# Minibinder mutations against a cupin domain-containing protein

The target was a cupin domain-containing protein.

Target sequence: MRIYTGDDGQSHFEDLDAPKEPVQRIATKPGEDLVFRTSVENSFSDWHNPSRRQYLFVIDGQMEVSVNDGASRLFRPGDVLLAEDMTGQGHVTKSVGGAYTSVSMGLPD

Starting binder: SNDFEKERKLVDVLEPTISKQLGGDEDELQKALRDVFNQRVEDFRNDPSRETLQEALQAFVNLHIYIKSKRQ

Here is the predicted structure of the unmutated complex.
């Protein structure tokens, strides 16, 4: 699942394009850290943009992401979010049913 | 710690996710993507490093997206 900023300044969800070959390189910044994050229980992160273009992997718990038009997506362990809504209103993130743990992998601009 | 404990937990979560999503006949590209992911996971487990971990994560993303695209 991808989240990006539309021409309306709002975040939108989009399915990612399927790979067409067995090895497809994802460019990463050399030396950029993977960021492990643990939320508090019942966490709520009001409207914000990601700190960087990144893949986010949910490893424990459940994370819900909501956008301005009322659309939301629930991310469970093993789900992946490509966060690219670097501008505009951004999105809201909250934990569901307890704390969640995630890992982010930074991408080049 | 530099023993990559959190990173191993990540891989341990991602690997079964693929198994849970296998519900039908696997085409040639899906098998190739799965073989790459399995090799990268083995590479990380044999030589834990930032590089081997990132290779496993890239392979997971590609395989995960492909499997999801076939289901819906």

All structures and effects on binding described here were computed, not measured.

## 1. Leu10→Tyr, Arg50→Asn

This mutant ranked lower than the starting design and was dropped. Binder Tyr10 kept leucine's contact with target Ile59 but exchanged Val103 for Phe36 and Thr101. Binder Arg50 had formed a salt bridge with target Asp33 and a hydrogen bond to the Glu32 backbone, whereas the short, neutral asparagine only grazed Asp33. Either mutation could have been responsible.

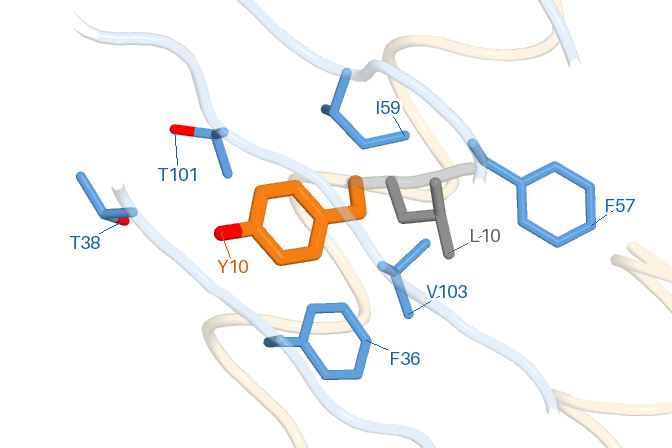
Leu10→Tyr, with the old side chain gray, the new one orange, and target residues including Phe36, Ile59 and Val103 blue. In every panel, a dashed line is a polar contact in that particular model; only those that persist from model to model count as bonds in the text.

## 2. Leu14→Gln, Thr17→Ser, Arg50→His

These mutations were computed to be strongly unfavorable and were discarded. Binder Leu14 had lightly touched target Phe57 and Gly78, binder Thr17 had rested against Gly78, and binder Arg50 had paired with target Asp33. The mutant could not be placed reliably on the target, so loss of that charge pair was only a possible cause.

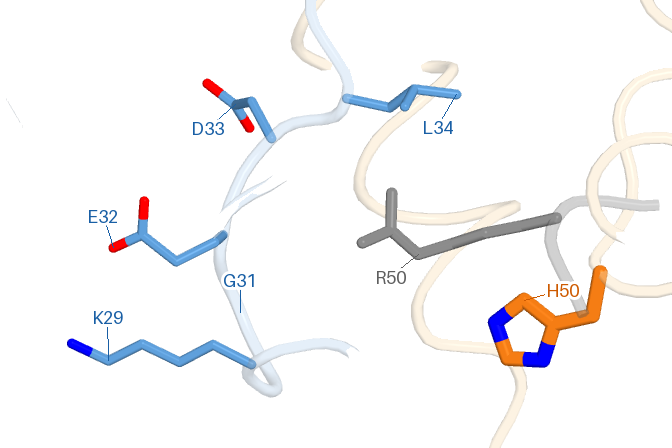
Arg50→His beside target Glu32, Asp33 and Leu34.

## 3. Asn38→Ser

Predicted affinity was essentially unchanged, and the starting design remained the running best. Neither side chain at this helix 2 position made lasting contact with the target.

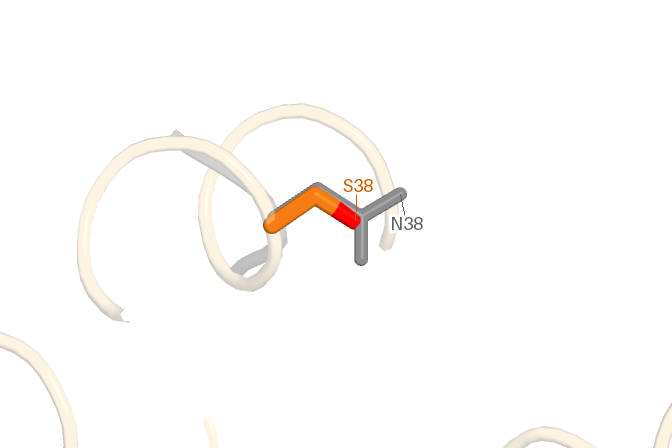
Asn38→Ser, with no target residue near enough to draw.

## 4. Thr17→Met, Ala32→Arg

The pair ranked level with the running best and was not kept. Binder Met17 added target Pro77 to the existing Gly78 contact, while binder Arg32 lay against target Pro22 as alanine had. Longer side chains brought no net gain at these loops.

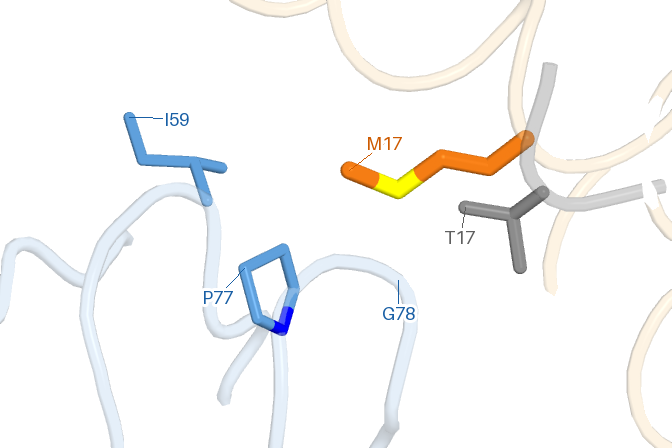
Thr17→Met near target Ile59, Pro77 and Gly78.

## 5. Leu33→Val, Glu55→Asp

This mutant was comparable by the score and was set aside. Binder Val33 held target Pro22 but lost Pro19, and binder Asp55 lost glutamate's salt bridge to target Arg25. Those contacts may have been dispensable, or offset by new ones from binder His64 to target Gly78 and Asp79.

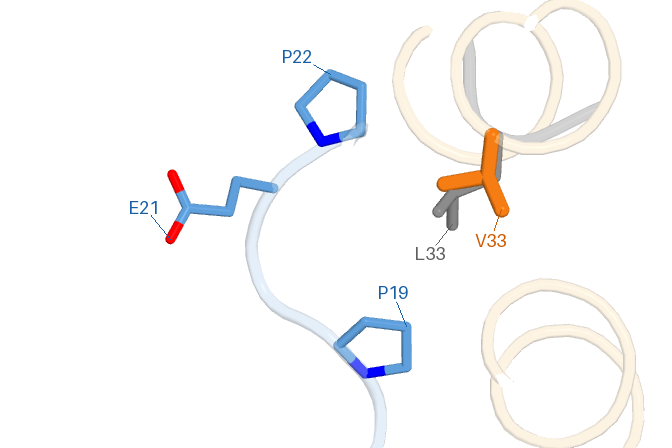
Leu33→Val beside target Pro19, Glu21 and Pro22.

## 6. Leu14→Glu, Arg50→Glu

Predicted affinity was far lower, and both mutations were dropped. No dependable binding arrangement emerged. Binder Glu50 might have repelled target Glu32 and Asp33, arginine's former partners, while binder Glu14 might have brought a charge near the nonpolar target Phe57.

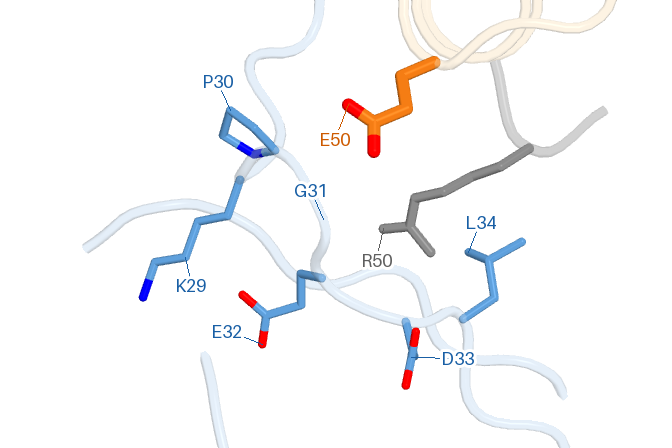
Arg50→Glu, overlaid on the earlier design's pose, near target Glu32, Asp33 and Leu34.

## 7. Leu33→Met

The mutation was computed to be neutral and was not retained. Methionine covered target Pro19 and Pro22 as leucine had. Elsewhere, binder Asn62 moved its hydrogen bonding from the backbone of target Gln24 to that of Glu21 and Pro22, and binder Arg40 approached the like-charged target Arg25.

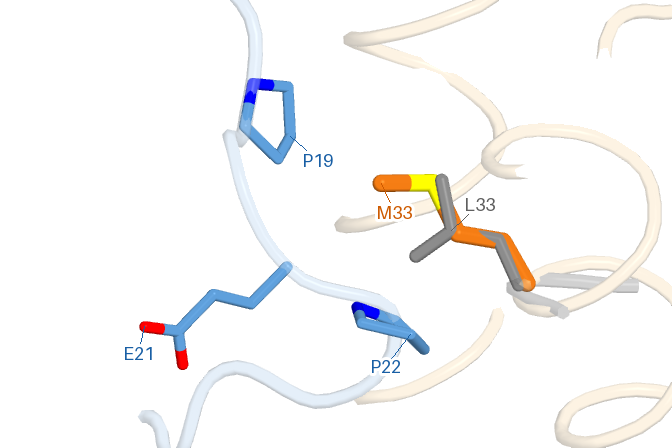
Leu33→Met with target Pro19, Glu21 and Pro22.

## 8. Phe60→Leu, Lys68→Arg

Together these were expected to hurt, so the running best stood. Binder Phe60 had spanned target Phe57, Gly78 and Val80, but leucine reached only Phe57. Binder residue 68 skimmed target Asp79 either way. The missing ring was the likelier cause, although contacts also changed elsewhere.

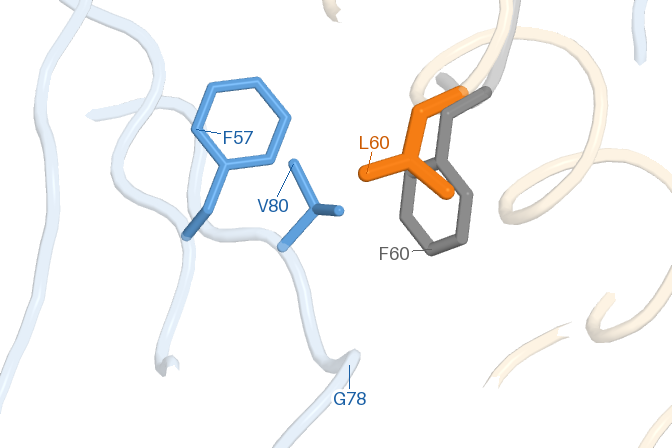
Phe60→Leu facing target Phe57, Gly78 and Val80.

## 9. Lys6→Arg, Ile65→Val, Arg71→Asn

This mutant ranked higher and became the running best. Like their predecessors, binder Arg6 lay against target Phe36, binder Val65 met target Leu16 and Pro19, and binder Asn71 had no persistent partner. Binder Arg50 lost its hydrogen bond to target Glu32, and binder His64 loosened from target Val80. The contacts did not explain the gain.

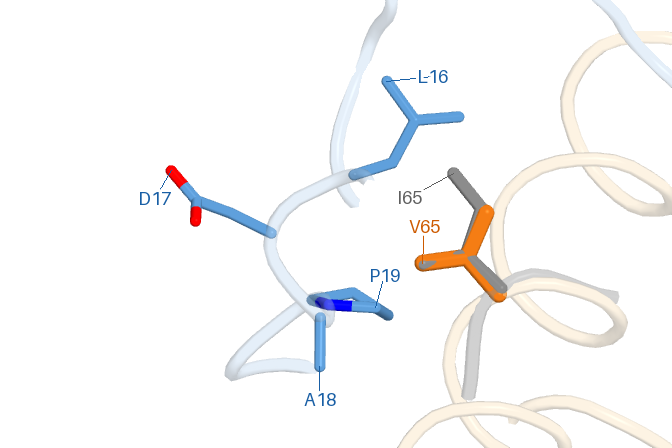
Ile65→Val along the target loop from Leu16 to Pro19.

## 10. Arg6→Ile, Gln58→Ala

The pair was inferior by the score and was discarded. Binder Ile6 preserved the contact with target Phe36. Binder Ala58 still touched target Ile26, but a methyl group could not replace glutamine's hydrogen bond to that residue's backbone. This loss plausibly mattered, though it was not tested alone.

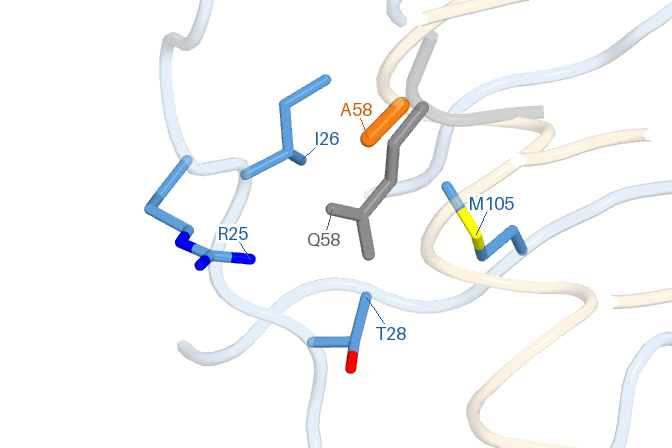
Gln58→Ala near target Arg25, Ile26, Thr28 and Met105.

## 11. Arg50→Tyr, His64→Phe

This mutant ranked far lower and was not kept. Binder Tyr50 met target Phe36 in place of arginine's salt bridge with Asp33. Binder Phe64 contacted target Leu16, whereas histidine had brushed Gly78 and Val80. The whole binder shifted, losing contacts from helices 1 and 2, which suggested that one or both new side chains fitted the original arrangement poorly.

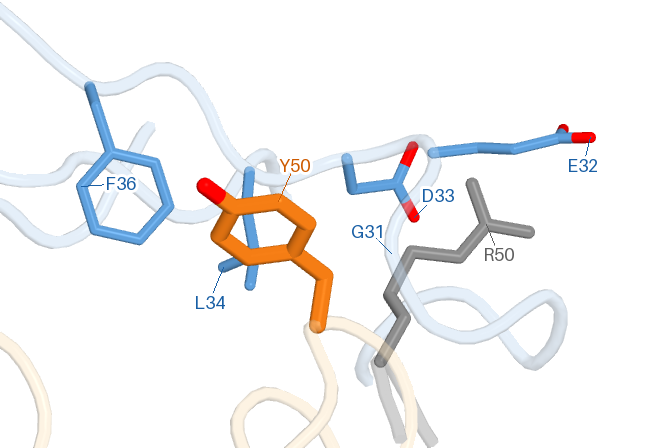
Arg50→Tyr beside target Glu32, Asp33, Leu34 and Phe36.

## 12. Leu29→Phe, Gln58→Met, Phe60→Gln

The combination was computed to be unfavorable and was dropped. Binder Phe29 added target Pro19 to its loop contacts. Binder Met58 reached target Met105 but gave up the hydrogen bond to the Ile26 backbone. Binder Gln60 kept target Phe57 and bonded to the Gly78 backbone, but lost Val80. Removing the binder's amide at 58 or ring at 60 may have outweighed the additions.

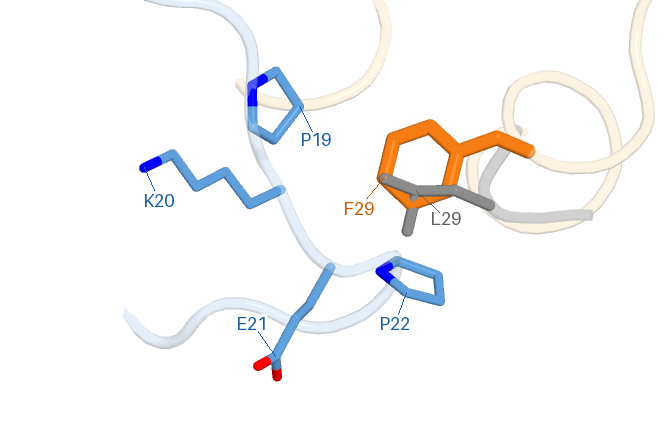
Leu29→Phe along the target loop from Pro19 to Pro22.

## 13. Val65→Thr

Predicted affinity hardly moved, and valine stayed. Threonine, similar in shape, made the same contacts with target Leu16 and Pro19, suggesting that this site tolerated a hydroxyl group.

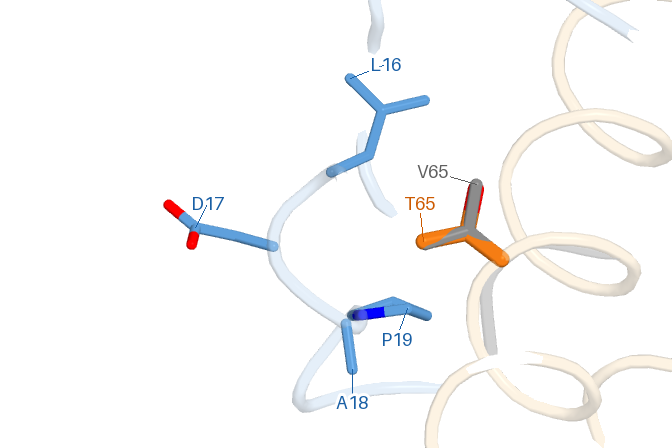
Val65→Thr near target Leu16, Ala18 and Pro19.

## 14. Gln54→Lys, Ser69→Lys

These mutations were expected to help, and both entered the running best. Binder Lys54 kept glutamine's contacts with target Leu34 and Met105, adding a hydrogen bond to Thr28 and a salt bridge with Asp33. A hydrocarbon stem with a positive tip plausibly suited that mixed surface. Binder Lys69 also sat more firmly against target Ala18 than serine had, so either lysine could have contributed.

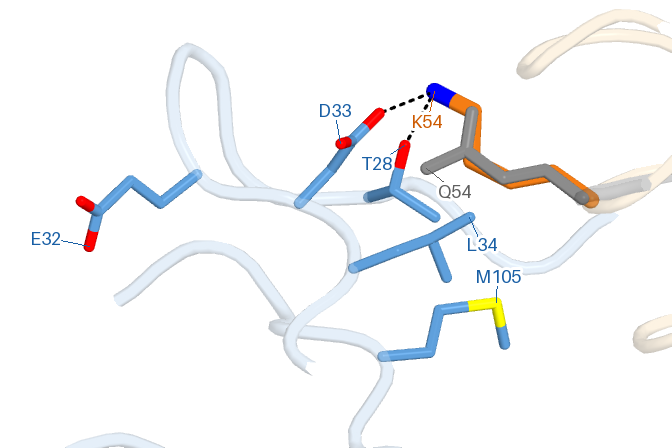
Gln54→Lys among target Thr28, Asp33, Leu34 and Met105.

## 15. Leu14→Ile, Phe60→Tyr

The mutant was superior by the score and was carried forward. In the previous running best, binder Phe60 had contacted only target Phe57. Tyrosine kept that contact, reached Val80 and hydrogen-bonded to the Gly78 backbone. Binder Ile14 lost leucine's faint contact with target Gly78, making tyrosine the likelier, though unproven, source of the gain.

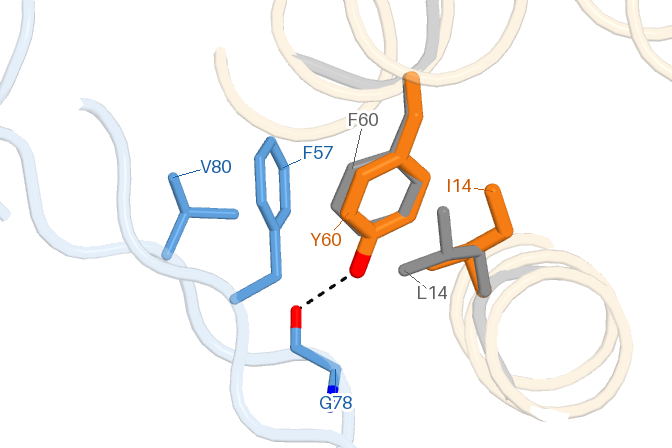
Phe60→Tyr and Leu14→Ile with target Phe57, Gly78 and Val80.

## 16. Leu10→Met

Predicted affinity was higher, and this mutation was kept. Methionine retained target Ile59 and Val103 and also reached Phe57, probably because its flexible, unbranched chain fitted this hydrophobic patch better. Binder Arg50 also rearranged, trading its salt bridge with target Asp33 for contact with Phe36 and a hydrogen bond to the Leu34 backbone.

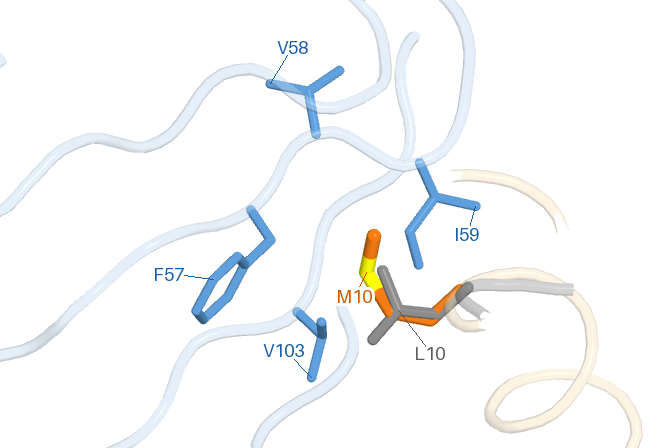
Leu10→Met facing target Phe57, Ile59 and Val103.

## The final design and what the target favored

Mutant 16 was the overall best and ranked far higher than the start, with a confidently predicted interface. It carried Lys6→Arg, Leu10→Met, Leu14→Ile, Gln54→Lys, Phe60→Tyr, Ile65→Val, Ser69→Lys and Arg71→Asn.

Final binder: SNDFERERKMVDVIEPTISKQLGGDEDELQKALRDVFNQRVEDFRNDPSRETLKEALQAYVNLHVYIKKKNQ

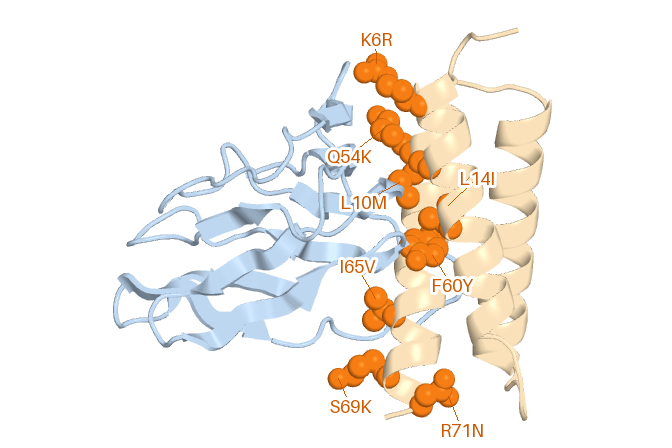
The final complex, with the target pale blue, the binder pale orange and side chains changed from the start as orange spheres.

The predictions favored covering the target's hydrophobic strands around Phe57, Ile59, Val80 and Val103. On the binder, that meant a flexible nonpolar methionine at 10 and an aromatic ring at 60, apparently best as tyrosine bonding to target Gly78, alongside the binder's unchanged Leu57 and Val61.

At the target's loops, they favored long, positive binder side chains at 50 and 54, near target Glu32 and Asp33, and a glutamine at 58 to bond with the backbone of target Ile26. Binder positions 33 and 65, facing the target's Leu16–Pro22 stretch, tolerated conservative changes.

The changes to avoid, by these predictions, were replacing binder Arg50, removing the amide at 58 or the ring at 60, and possibly making position 14 polar. Each came with other mutations, so these cautions rested on recurring patterns rather than isolated tests.